# Swapping side chains on a nanobody against a cyanobacterial HNH endonuclease

The target, an HNH endonuclease from Cyanophyceae (possibly one domain of it): MPMQRERYPDDWDAIALQIKTEAGWKCQECGRECRRSGETLSDFIDRVVTETPSQLLDEIIDKPARFILTVAHLNHIPEDCRRENLKALCSVCHCRYDLKAMARKKRLKREYHGQQRLFDLDN

The starting nanobody: QVQLQESGGGLVQPGGSLRLSCIASGRTSSIYILGWFRQVPGKERTFVSGIRWSDGGPYYVNSVKGRFTISRDRAKNTVYLQMNSLKPEDTAVYYCAAIVLEPLKLYWGQGTQVTVSS

The site is a mostly helical stretch of the target from L41 to I61. It offers hydrophobic side chains (L41, I45, V49, L57, I61), small polar ones (S42, T50, S54) and the acidic D46. Residues are numbered sequentially along each chain, without an antibody numbering scheme.

All structures and binding outcomes here are computed, and none has been measured. Each design is built from and compared with the reference, the best design so far, which at first is the starting nanobody.

## L106H

The binder's L106, in CDR3, rests against the target's L57. What does L106H do to affinity?

Predicted affinity falls sharply, and the swap is dropped. No reliable bound arrangement emerges. Histidine is probably too polar to replace a leucine that meets another leucine.

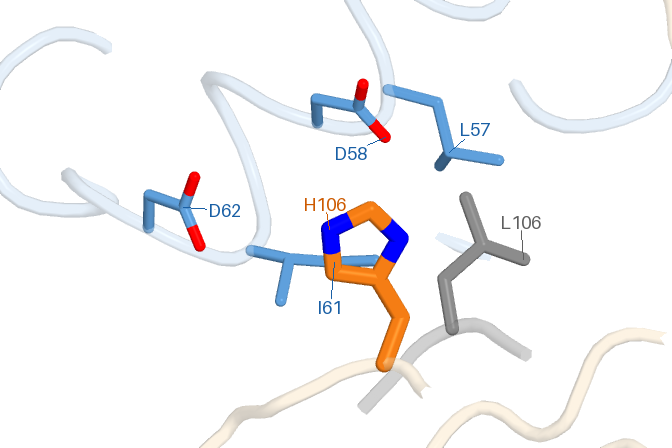
L106H near the target's L57, D58, I61 and D62, with the old side chain gray, the new one orange and target residues blue. Here and below, any dashes link polar atoms that lie close in one sampled model; a bond that most other predictions lack is treated as absent in the text.

## I33R, R52N and L106I

In the binder, I33 (CDR1) has no steady partner, R52 (CDR2) forms a salt bridge with the target's D46, and L106 meets the target's L57. Which way does binding move with these swaps?

Steeply downward, by prediction, so the reference stays. The complex cannot be modelled with confidence. Losing the salt bridge is a plausible cause, but the three swaps cannot be separated.

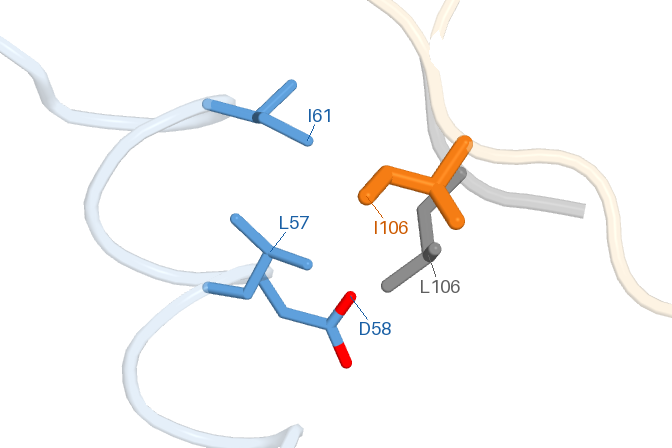
L106I beside the target's L57, D58 and I61.

## L101K

The binder's L101, in CDR3, only grazes the target's S42. How does L101K rate?

Beneficial, according to the prediction, and this design becomes the reference. Lysine also just grazes S42, so the contacts do not explain the gain.

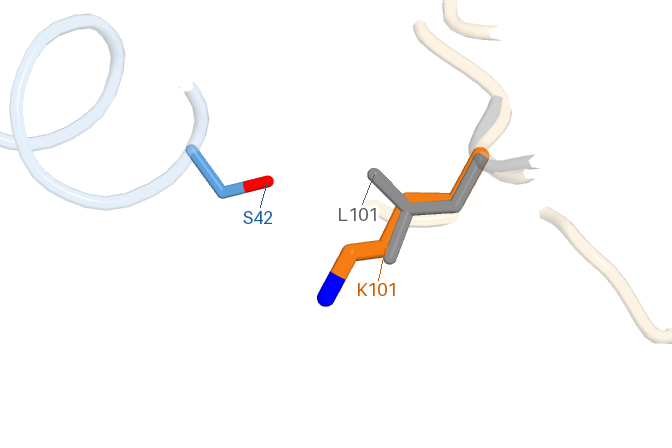
L101K near the target's S42.

## Y32F

The binder's Y32, in CDR1, lies against the target's S42 and hydrogen-bonds to its backbone and to D46. Would a Y32F design beat the reference?

Most likely, yes: predicted binding improves, and the swap is kept. F32 nestles against the target's S42, I45 and D46, while the binder's I99 picks up the target's L57. Without its hydroxyl, the ring may settle closer to the helix, outweighing the lost hydrogen bonds.

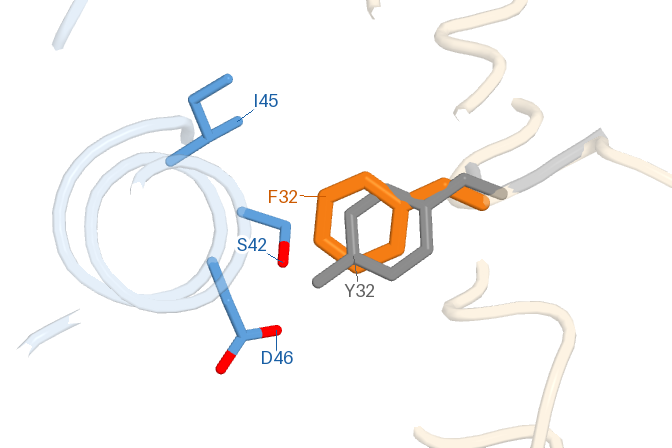
Y32F with the target's S42, I45 and D46.

## R52Y

The binder's R52 pairs with the target's D46. How does R52Y affect affinity?

Computed affinity drops heavily, and arginine stays. The design finds no dependable placement on the target. Tyrosine can donate a hydrogen bond but has no positive charge, which this position appears to need.

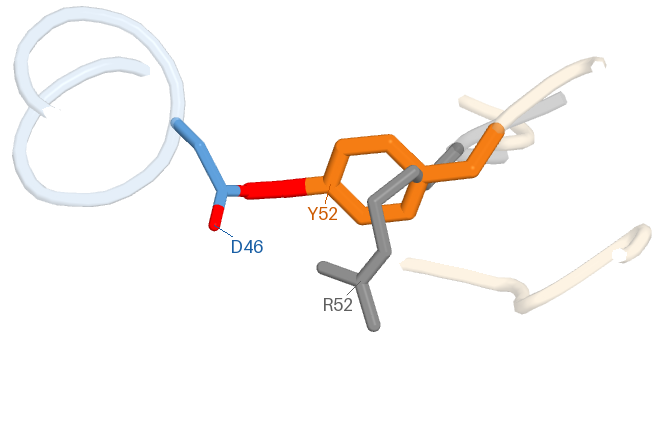
R52Y near the target's D46.

## F32T and K101N

The binder's F32 covers the target's S42, I45 and D46, while its K101 brushes S42. In which direction do these swaps take binding?

Predicted binding deteriorates badly, and neither is kept. How this design would sit is uncertain. Threonine is probably too small to cover the same surface, though K101N may share the blame.

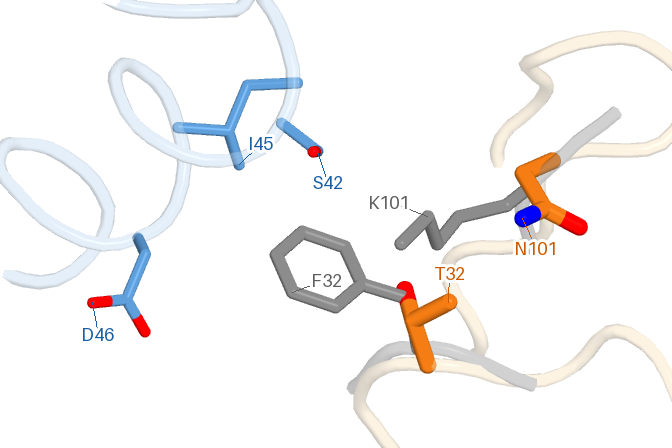
F32T and K101N, laid onto the earlier design's pose, with the target's S42, I45 and D46.

## R52L, Y59I and L106M

The binder's R52 and Y59, both in CDR2, hold the target's D46 by a salt bridge and a hydrogen bond. Y59 also touches the target's V49 and T50, and L106 meets its L57. Do these swaps help or harm?

They are predicted to be very harmful, and the reference stands. L52 and I59 hardly reach the target, and M106 shifts to its I61. Contacts change elsewhere too, including a lost hydrogen bond from the binder's R45 to the target's S54. Stripping D46 of both polar partners is a likely cost.

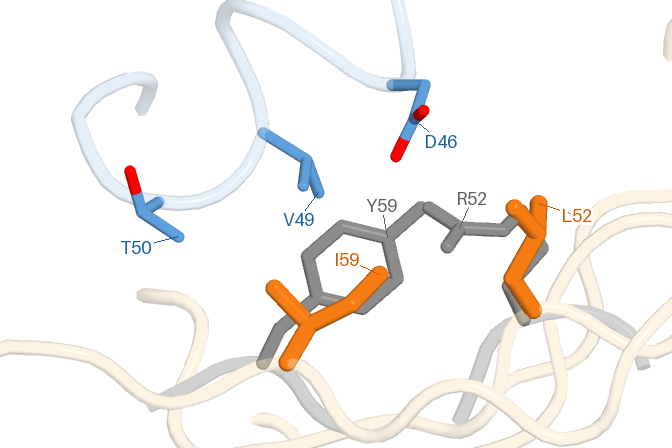
Y59I and R52L with the target's D46, V49 and T50.

## K105Y

The binder's K105, in CDR3, skims the target's I61. Would K105Y outdo the reference?

Probably not; they are predicted to be about even, so lysine stays. Tyrosine makes the same faint contact, suggesting that this position contributes little.

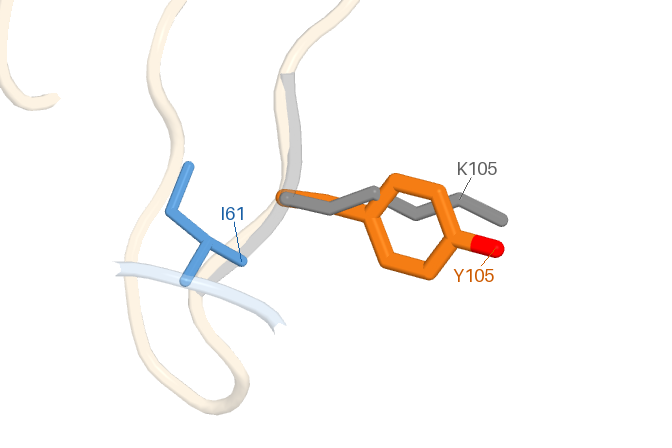
K105Y near the target's I61.

## F32W

The binder's F32 sits against the target's S42, I45 and D46. What is the effect of F32W on affinity?

Modelled affinity decreases, and phenylalanine remains. Tryptophan touches the same residues, but the binder's I99 loses the target's L57. The larger ring may nudge the partners out of their close fit.

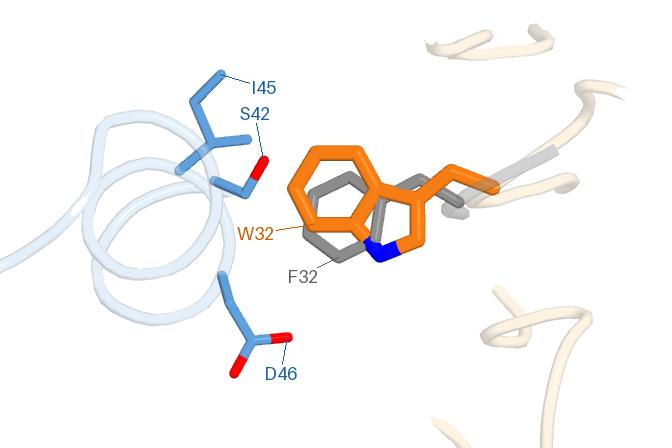
F32W with the target's S42, I45 and D46.

## R52L and I99L

The binder's R52 bridges to the target's D46, and its I99, in CDR3, leans on the target's L57. Does binding go up or down?

Far down, in the prediction, and both swaps are discarded. No convincing complex forms. I99L may contribute, but the result matches every earlier loss of charge at position 52.

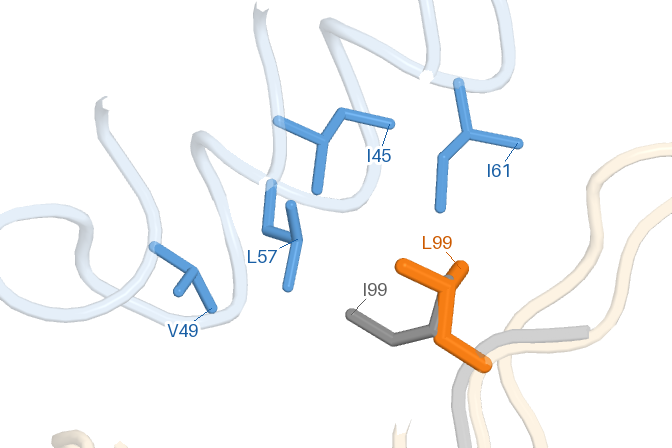
I99L among the target's I45, V49, L57 and I61.

## Y59R and L104I

The binder's Y59 hydrogen-bonds to the target's D46 and touches V49 and T50. Its L104, in CDR3, lies on the target's L41 and I45. How does this pair rate?

Most likely beneficial: predicted binding improves, making this the reference. R59 forms a salt bridge with D46 and keeps T50, while I104 reaches L41, S42, I45 and I61. The binder's R52 also gains a bridge to the target's D43, and its F37 replaces I99 against the target's L57. Added charge, a better hydrophobic fit or both could be responsible.

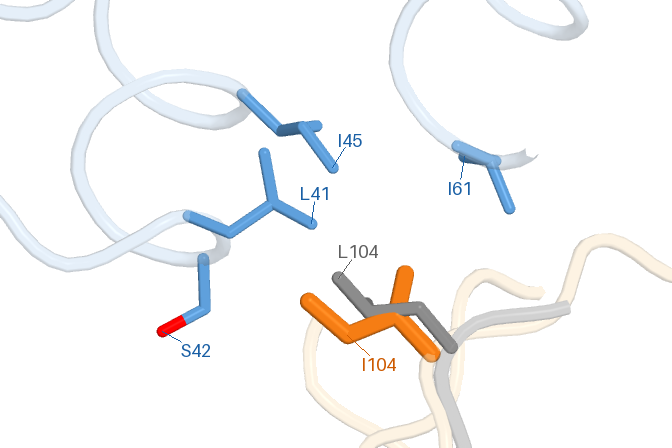
L104I with the target's L41, S42, I45 and I61.

## R52K, R59K and K101L

The binder's R52 bridges to the target's D43 and D46, R59 bridges to D46 and touches T50, and K101 rests on S42. Would these swaps beat the reference?

Yes, the prediction favors them, and all three carry forward. Both lysines bridge to D46, though the D43 link is gone. K59 also hydrogen-bonds to the D46 backbone and lies along V49 and T50, while L101 only brushes S42. Lysine may fit this spot more neatly, but no single swap can take the credit.

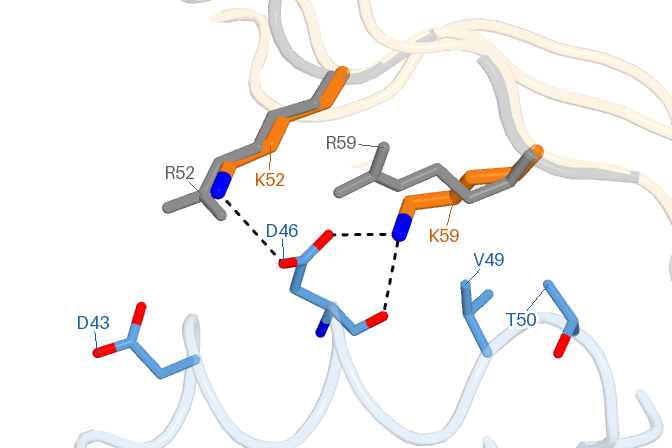
R59K and R52K with the target's D43, D46, V49 and T50.

## K59Y and I99L

The binder's K59 engages the target's D46, V49 and T50, and its I99 is back against the target's L57. What happens to affinity with these swaps?

Predicted affinity decreases, leaving the reference unchanged. Y59 keeps T50 but offers D46 a hydrogen bond in place of a salt bridge. L99 moves to the target's I45, which the binder's I104 releases. Either the lost charge or the reshuffled packing could explain the decline.

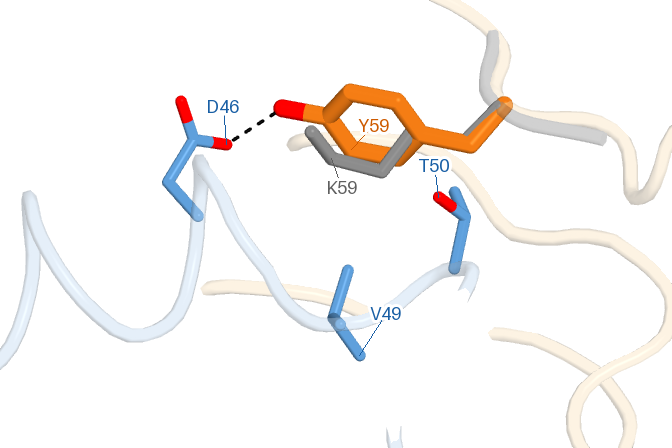
K59Y with the target's D46, V49 and T50.

## F32R

In this reference, the binder's F32 touches the target's S42 and D46. Which way does F32R move binding?

Downward, as modelled, so it is not kept. R32 bridges to the target's D43 and D46, but the binder's K59 loses its own bridge to D46. Another positive side chain here seems to compete with an existing one, while giving up the ring's packing.

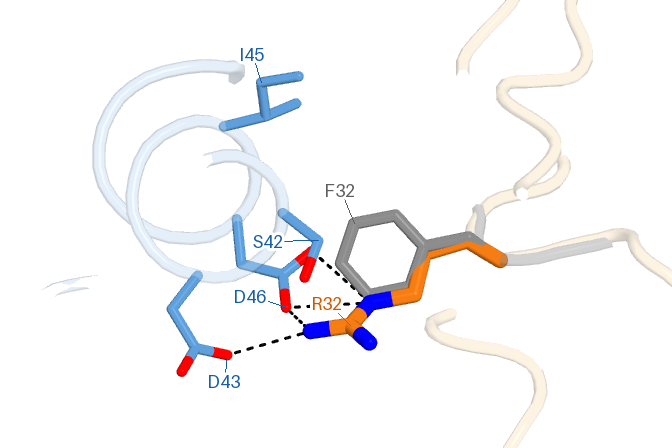
F32R with the target's S42, D43, I45 and D46.

## I99L, L101N and I104D

The binder's I99 meets the target's L57, L101 grazes S42, and I104 spans L41, S42, I45 and I61. Are these swaps an asset or a liability?

A liability, by prediction, and the reference holds. L99 touches I45 and L57, and N101 still grazes S42, but D104 retains only L41. A carboxylate on this hydrophobic patch is the likeliest cause, though it is not tested alone.

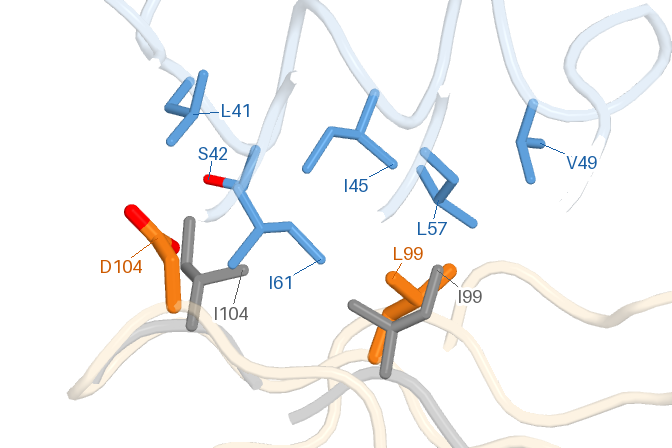
I104D and I99L with the target's L41, S42, I45, V49, L57 and I61.

## K52R, I99V and K105R

The binder's K52 pairs with the target's D46, I99 touches L57, and K105 skims I61. Would this design overtake the reference?

Probably not; predicted binding is about level, and the reference stays. R52 preserves the salt bridge, R105 remains peripheral, and V99 leaves L57 for a faint contact with I45. These conservative swaps appear tolerated together, despite some lost packing.

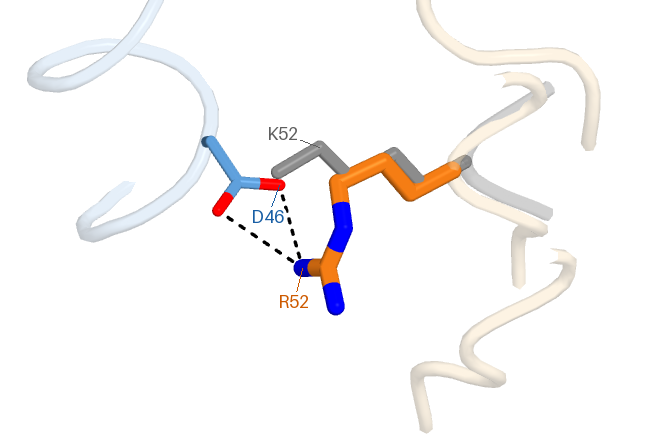
K52R near the target's D46.

## The final design

The best design overall comes from the R52K, R59K and K101L swaps: QVQLQESGGGLVQPGGSLRLSCIASGRTSSIFILGWFRQVPGKERTFVSGIKWSDGGPKYVNSVKGRFTISRDRAKNTVYLQMNSLKPEDTAVYYCAAIVLEPIKLYWGQGTQVTVSS

It differs from the start by Y32F, R52K, Y59K and L104I, with position 101 back to leucine. It is predicted to bind far better than the start, with a confidently modelled interface.

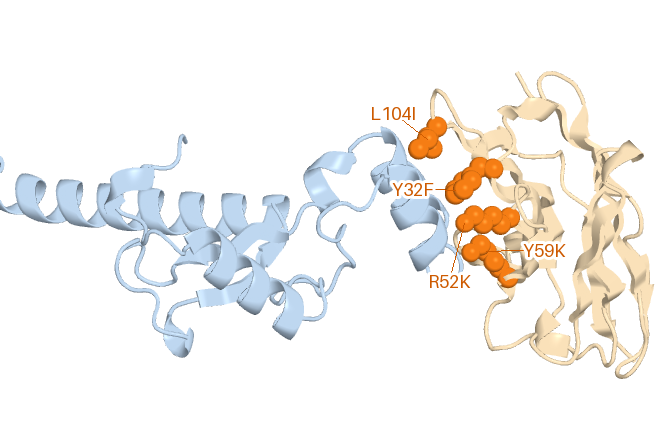
The final complex, with the target pale blue, the binder pale orange and the side chains that differ from the start as orange spheres.

## What this target wants

The predictions favor positive side chains at binder positions 52 and 59, both facing the target's D46. Lysine at both gives the best design, and arginine also serves at 52. Every design with an uncharged residue at 52 fares far worse.

They also favor phenylalanine at binder position 32, over tyrosine, tryptophan or arginine. Aliphatic side chains suit the target's hydrophobic patch: I104 against L41, I45 and I61, and I99 and L106 against L57. Binder positions 101 and 105 make little contact, although swaps at 101 can still matter.

The binder's framework, never varied here, completes the interface. F37 meets the target's L57, F47 covers V49 and T50, E44 engages P53 and Q55, and R45 and W108 hold S54.

The predictions argue against removing the charge at 52, adding a competing charge at 32, or putting polar side chains at 106 and probably 104.